Student: The target is precorrin-2 dehydrogenase from Bacteroidia, possibly just one domain of it.

Target sequence: MQYLPIGINLAGKKVLIIGGGRVALRKIETLELYTRELWVLAPSIRDDIRNRSWINLIEREYQRGDLAGFFMVIAATDNKALNLAIAEDARQCACLVSVASDPGAGDFISPAIYFDGNMSVAVSSDGLDVKKSVRWRDKISRILSEGFLDN

Starting minibinder: GEETLEDEDYILRYKDGILYLYVDGNAYKMDMPEEELEYSMEELFDLMMEAIDMGSQQLTLLSDEEKEAFLAQ

This is the structural model for those sequences.
């Protein structure tokens, strides 16, 4: 196992998602459970992302220097070479980076997450067994939602 | 046996034990043997999206050449 489970403190920290498609939306759906300090940068952004009025939108192409001031960056564009260039830029800015199309180029990956507003459960196999990770998360979430651990 | 689910912003295709997904300009494949194929196509789409999110090593990003061949169907 090379991906250390940790709790990252996002309070007061800015997160940038570069990409405006369905992968970006899924990242937002997870991140919004934990923070509202989200920026999305893309020349074209889905309506359901735009409808989240609290998200800070930058509707243009990525430019070198755009990572300044961000703690965490997610490269999720349709351009593989651009995503790798963003990852390189992030390393030079000391930003944490995730690369959706090439996870080995990034610093972190997401686990399967269950969040009930107070408690988080994260299941990870280092990306080796996504089917089992999802199955475990779903079974655990059922147990928790039924209140078996409240007493 | 080929099965396809297509939406305005993705294409999911199952063929010969392999699941393919085109989304956000990238194409991916994952081995999905027929004996493990117990999900609806919508559920398989969600699984592929989870795999991307979790950095699954079970996913293979298609080359530009393979992606164009996939899209030519």
């Amino acid at each position: 196992m090379q991906y250390l489970p940790i709790g990252i403190n996002l309070a007061g920290k800015k997160v940038l998602i570069i990409g405006g498609g369905r992968v970006a939306l899924r990242k937002i759906e997870t991140l919004e459970l934990y923070t509202r300090e989200l920026w999305v940068l893309a020349p074209s952004i889905r309506d359901d992302i735009r409808n989240r009025s609290w998200i800070n939108l930058i509707e243009r192409e990525y430019q070198r220097g755009d990572l300044a001031g961000f703690f965490m960056v997610i490269a999720a564009t349709d351009n593989k070479a651009l995503n790798l260039a963003i990852a390189e830029d992030a390393r030079q800015c000391a930003c944490l980076v995730s690369v959706a199309s090439d996870p080995g180029a990034g610093d972190f990956i997401s686990p399967a997450i269950y969040f009930d507003g107070n408690m988080s459960v994260a299941v990870s196999s280092d990306g080796l067994d996504v089917k089992k990770s999802v199955r475990w998360r779903d079974k655990i979430s059922r147990i928790l939602s039924e209140g078996f651990l409240d007493n | 046996g080929e099965e396809t689910l297509e939406d305005e912003d993705y294409i999911l295709r199952y063929k010969d034990g392999i699941l393919y997904l085109y989304v956000d300009g990238n194409a991916y494949k994952m081995d999905m043997p027929e004996e493990e194929l117990e999900y609806s196509m919508e559920e398989l789409f969600d699984l592929m999206m989870e795999a991307i999110d979790m950095g699954s090593q079970q996913l293979t990003l298609l080359s530009d050449e393979e992606k164009e061949a996939f899209l030519a169907q």

All structures and binding outcomes here are computed rather than measured.

What consequence do the binder edits D24E, D46L and A51L have for binding?

Tutor: Predicted binding becomes far weaker. In the starting design, Asp24 hydrogen-bonds to the backbone of target Arg22 and Val23, Asp46 pairs with target Arg26, and Ala51 rests on target Val130. The variant has no reliable placement, so the responsible edit is unclear. The start remains the incumbent.

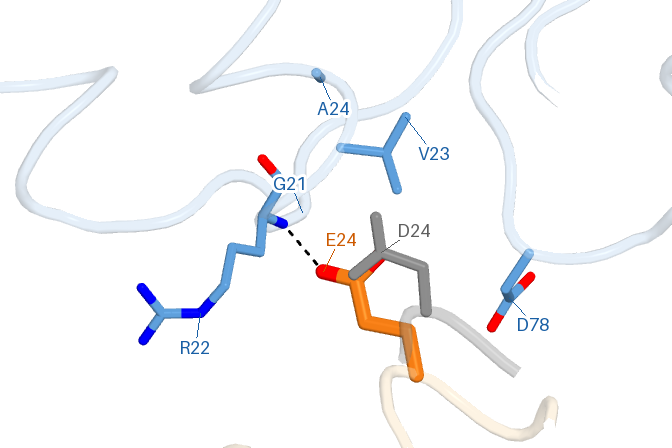
D24E near target Gly21, Arg22 and Val23, with the old side chain gray, the new one orange and target residues blue. Each close-up shows one of several predicted models, with close polar atoms joined by dashes; the text goes by what most predictions agree on, which may be fewer bonds.

Student: How would F45Q, S56Q and Q57S change engagement with the target?

Tutor: Modelled engagement is about unchanged, so the incumbent stays. Binder positions 45 and 56 largely release target Arg22 and Gly127, respectively, while Ser57 still bonds to Gly127 but leaves target Asp126 and Leu128. New contacts with target Lys131 and Val134 may compensate.

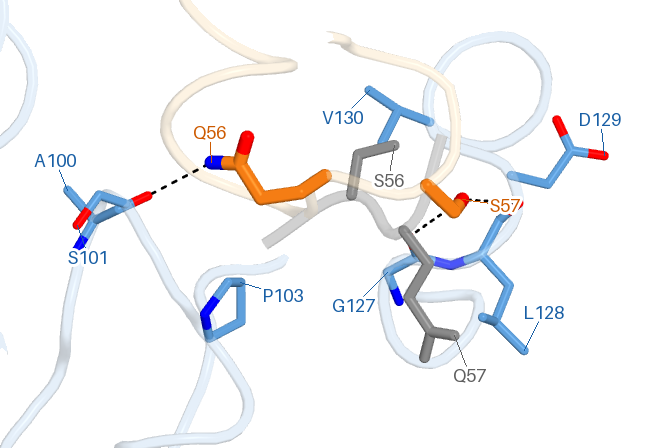
S56Q and Q57S near target Gly127, Leu128 and Val130.

Student: Do Y10K, L47K and D64Y favour or disfavour binding?

Tutor: They strongly disfavour predicted binding and are dropped. Binder Tyr10 lay against target Arg22, Leu47 grazed target Lys131, and Asp64 paired with target Lys80. Adding lysines near positive residues may cause repulsion, but no dependable complex emerges to support this.

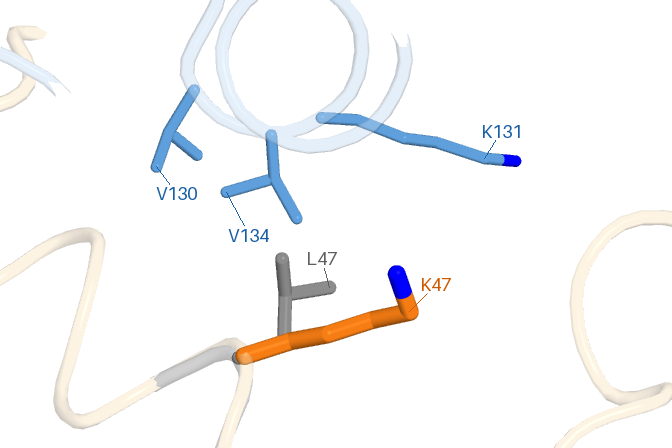
L47K near target Val130, Lys131 and Val134, with the variant overlaid on the earlier design's pose.

Student: In which direction does L62I shift affinity?

Tutor: Neither; predicted affinity holds, as does the incumbent. Either side chain in this binder loop only brushes target Lys80. Binder Ser56 loses its hydrogen bond to target Gly127 at no evident cost.

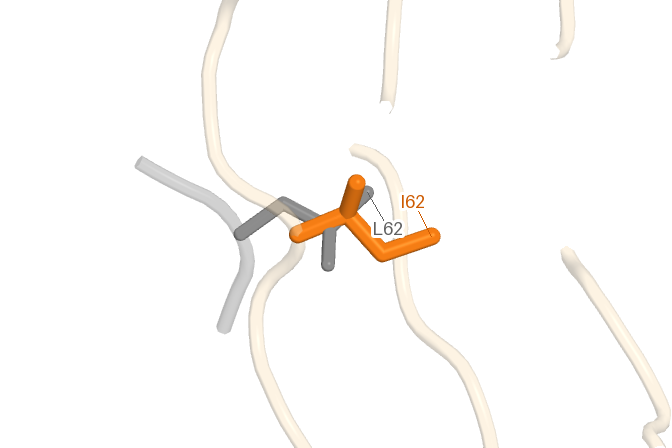
L62I, with no target residue close enough to be drawn.

Student: What does I52A do to binding?

Tutor: Little, by prediction, and it is not kept. Ile52, in the binder's first helix, leans on target Val23; alanine merely grazes target Pro103. Some contacts with target Arg22 fade, and binder Asp53 replaces Asp46 as the partner of target Arg26. A large side chain seems optional here.

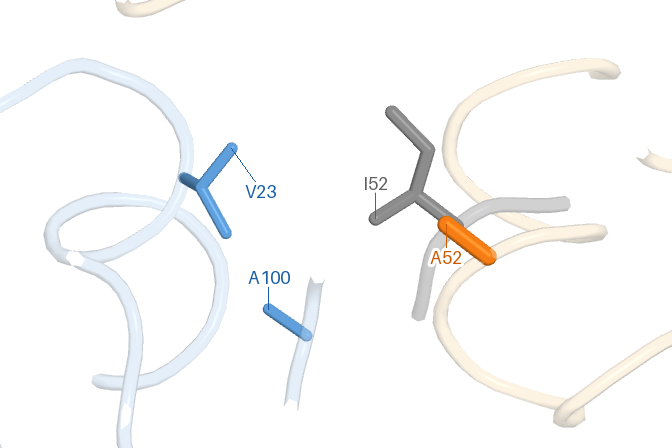
I52A near target Val23 and Ala100.

Student: How would Y28W change engagement?

Tutor: It strengthens modelled engagement and becomes the incumbent. Both rings, on the binder's fourth strand, make only glancing contact with target Ala100 and Ser101, so the contacts do not explain the gain.

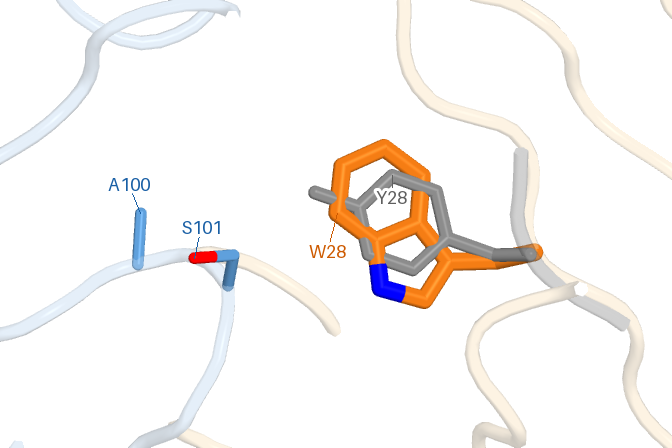
Y28W near target Ala100 and Ser101.

Student: Comment on whether D53E and Q57F favour binding.

Tutor: They favour predicted binding, and both carry forward. Binder Glu53 keeps the salt bridge to target Lys27 and also reaches target Arg26 and Thr30. In the following loop, Phe57 retains glutamine's contacts with target Gly127 and Leu128 while adding target Tyr3, Pro103 and Gly104. A broad ring plausibly suits this largely nonpolar patch, though the two edits share the credit.

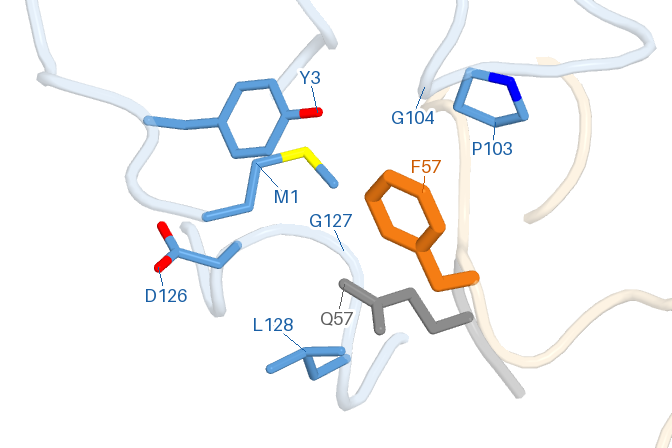
Q57F among target Tyr3, Pro103, Gly104, Gly127 and Leu128.

Student: Predict the affinity shift from D46Y and M49S.

Tutor: Downward; predicted affinity drops, and both are discarded. On the binder's first helix, Tyr46 forfeits the salt bridge to target Arg26 and finds no lasting partner. Met49 spanned target Arg22, Val23 and Arg26, whereas serine reaches only Arg26. Lost nonpolar cover may contribute.

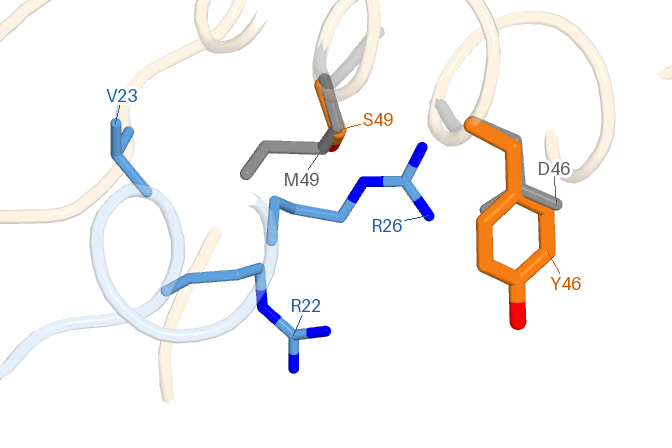
M49S and D46Y near target Arg22, Val23 and Arg26.

Student: What consequence do D7Y, L47V and F57E have?

Tutor: Computed binding becomes much weaker, so the incumbent stands. Binder Tyr7 loses aspartate's pairing with target Arg22, and Val47 no longer reaches target Val130. Glu57 abandons the ring's patch and scarcely meets target Gly127. A charge probably suits that surface poorly, although the edits are not separated.

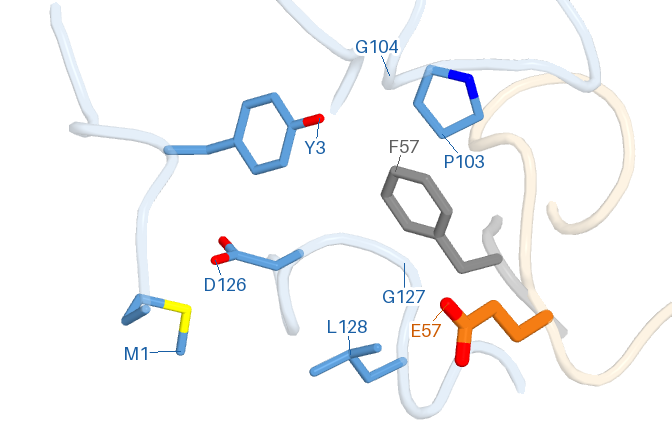
F57E near target Tyr3, Pro103, Gly127 and Leu128.

Student: How would M49E and Q58Y alter engagement?

Tutor: They sharply weaken modelled engagement and are dropped. Binder Glu49 gains salt bridges to target Arg22 and Arg26 but leaves target Val23. Tyr58 loses the loop's hold on target Leu128 and Asp129 and its hydrogen bond to the backbone of target Val130. Extra salt bridges do not guarantee a better prediction.

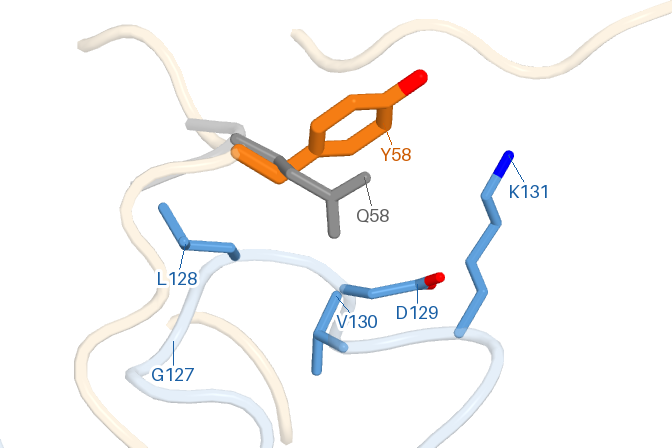
Q58Y near target Leu128, Asp129, Val130 and Lys131.

Student: Do L47M, E53S and L61V favour or disfavour binding?

Tutor: Neither, in the prediction, and the incumbent stays. Binder Met47 keeps target Lys131 but releases target Val130 and Val134, while Val61 keeps target Lys80 and adds Ser101. Ser53 retains only a backbone hydrogen bond with target Lys27. That salt bridge thus seems dispensable, hinting that Phe57 mattered more in the earlier gain.

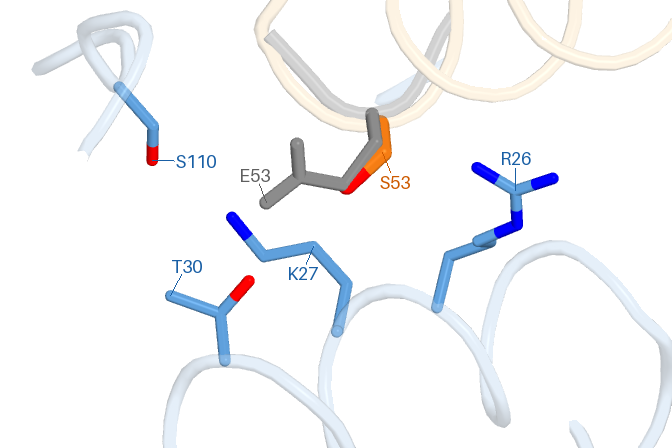
E53S near target Arg26, Lys27 and Thr30.

Student: Which way do D9Q, M49Q and F57L shift affinity?

Tutor: Steeply downward, by prediction; none is kept. Binder Gln9 trades salt bridges with target Arg22 and Arg46 for a hydrogen bond to Arg46, and Gln49 loses target Val23. Leu57 holds target Gly127 and Leu128 but misses Tyr3, Pro103 and Gly104. Being nonpolar may not suffice there without the ring's reach, though all three losses could matter.

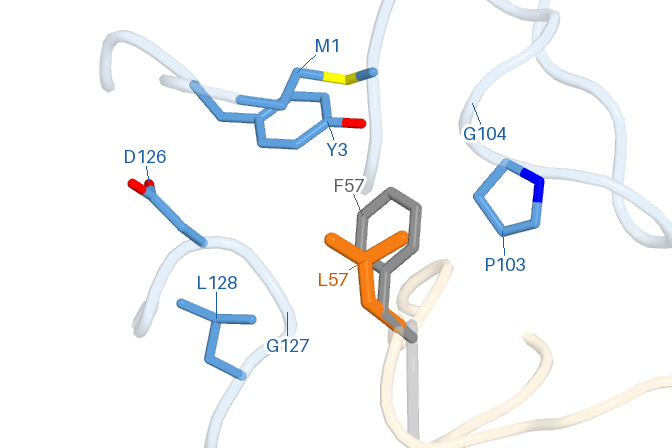
F57L near target Tyr3, Pro103, Gly104 and Leu128.

Student: What do Y14W and L61I do to binding?

Tutor: Predicted binding is essentially unchanged, and so is the incumbent. Binder position 14, on the second strand, has no persistent target contact with either ring. Ile61 adds target Ser101 to its contact with Lys80, and binder Asp64 pairs with that lysine again, without evident benefit.

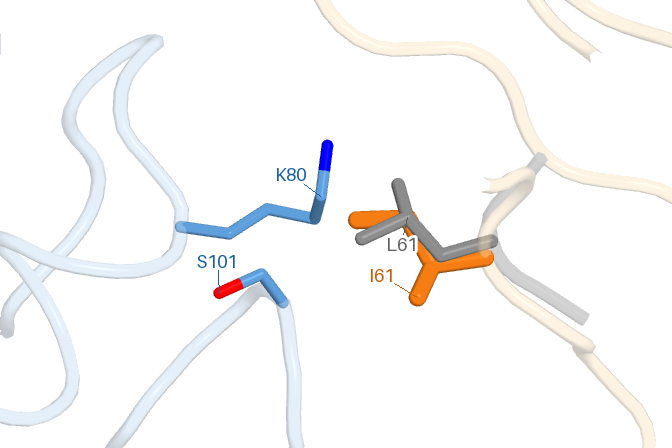
L61I near target Lys80 and Ser101.

Student: How would G1Q, M49L and Q58E change engagement?

Tutor: They strengthen modelled engagement, giving a new incumbent. Binder position 1 stays out of steady contact. Leu49 releases target Arg26 but keeps Arg22 and Val23, suggesting that nonpolar cover of the valine matters. Glu58 preserves glutamine's contacts, including the bond to target Val130, despite the like charge of target Asp129. The contacts do not reveal which edit helps.

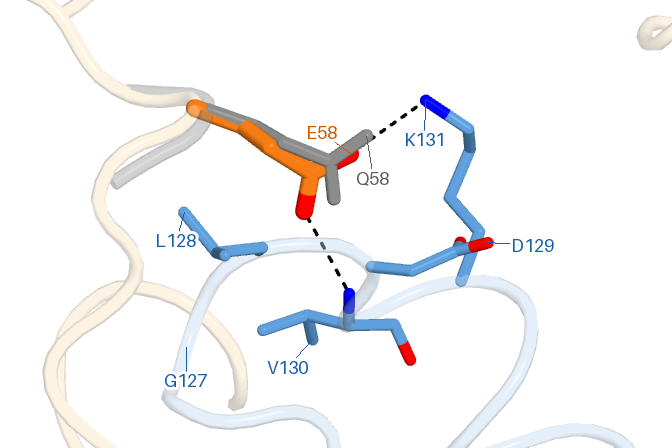
Q58E near target Leu128, Asp129, Val130 and Lys131.

Student: Comment on whether F45M, E50K and E58D favour binding.

Tutor: They disfavour predicted binding and are discarded. Binder Met45 mostly leaves target Arg22. Glu50 bridged target Arg26 and Arg137, whereas lysine loses both and sets a positive charge beside Arg137. The shorter Asp58 still bonds to target Val130 but no longer nestles against Leu128 and Asp129. The charge reversal is a plausible, unproven cause.

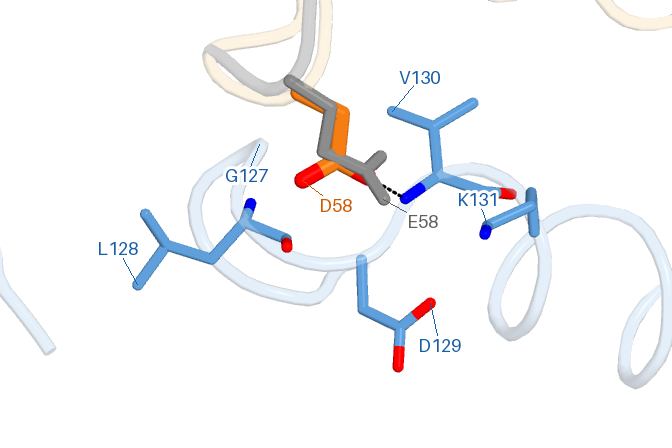
E58D near target Leu128, Asp129 and Val130.

Student: Predict the affinity shift from D24Q, N26K and I52Y.

Tutor: Predicted affinity falls a long way, and the incumbent stays. The binder shifts position, with Gln24 bonding to the backbone of target Ala76 and Thr77 instead of Arg22 and Val23. Lys26 loses target Thr77 and Asp78, while Tyr52 keeps target Val23 and adds Ser101. Both variants that lengthen Asp24 fare badly, so its short reach may matter, though neither isolates it.

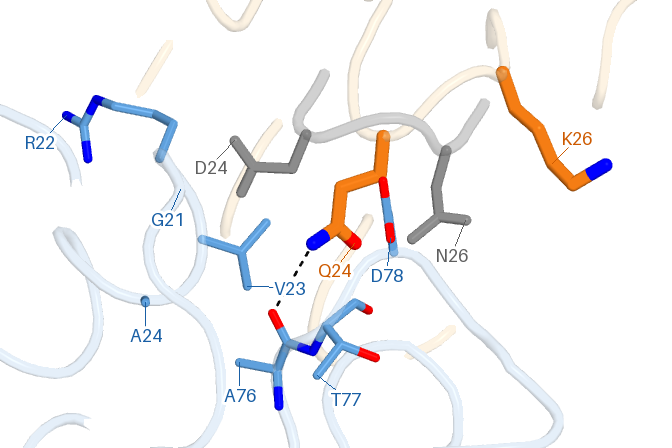
D24Q and N26K near target Arg22, Val23, Ala76, Thr77 and Asp78.

Student: Which design is best overall?

Tutor: The one carrying G1Q, Y28W, M49L, D53E, Q57F and Q58E. It is predicted to bind far better than the start, with a confidently modelled interface.

Final sequence: QEETLEDEDYILRYKDGILYLYVDGNAWKMDMPEEELEYSMEELFDLMLEAIEMGSFELTLLSDEEKEAFLAQ

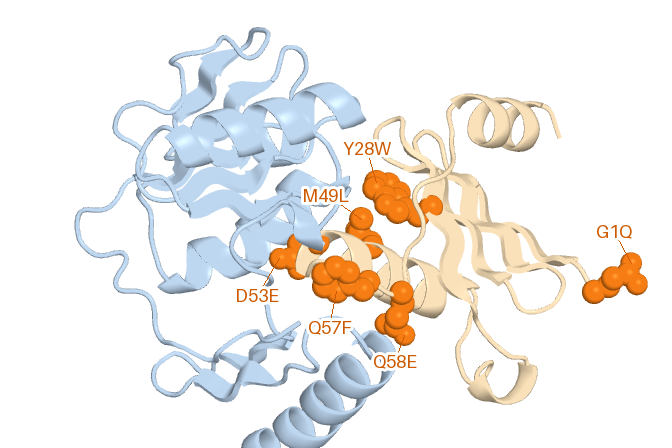
The whole final complex, with the target pale blue, the binder pale orange and side chains that differ from the start as orange spheres.

Student: What does this target want from a binder?

Tutor: The predictions favour acidic side chains facing its arginines: binder Asp7 and Asp9 at target Arg22, with Asp9 also reaching Arg46, and binder Glu50 between target Arg26 and Arg137. They also favour the short binder Asp24 against the backbone of target Arg22 and Val23.

Nonpolar contacts complete the interface: binder Leu49 on target Val23, binder Met54 on target Pro111, Ala112 and Val130, and an aromatic ring at binder position 57 spanning target Tyr3, Pro103 and Leu128. Glutamate or glutamine suits binder position 58, lying along target Leu128 and bonding to Val130. Tryptophan is favoured at binder position 28 for unclear reasons, while positions 52, 53, 61 and 62 tolerate some change.

Avoid polar residues at binder position 49, losing the ring at 57, bulk at 58, longer side chains at 24 and lysines facing the target's positive residues. These warnings come from combined edits, so each remains an inference.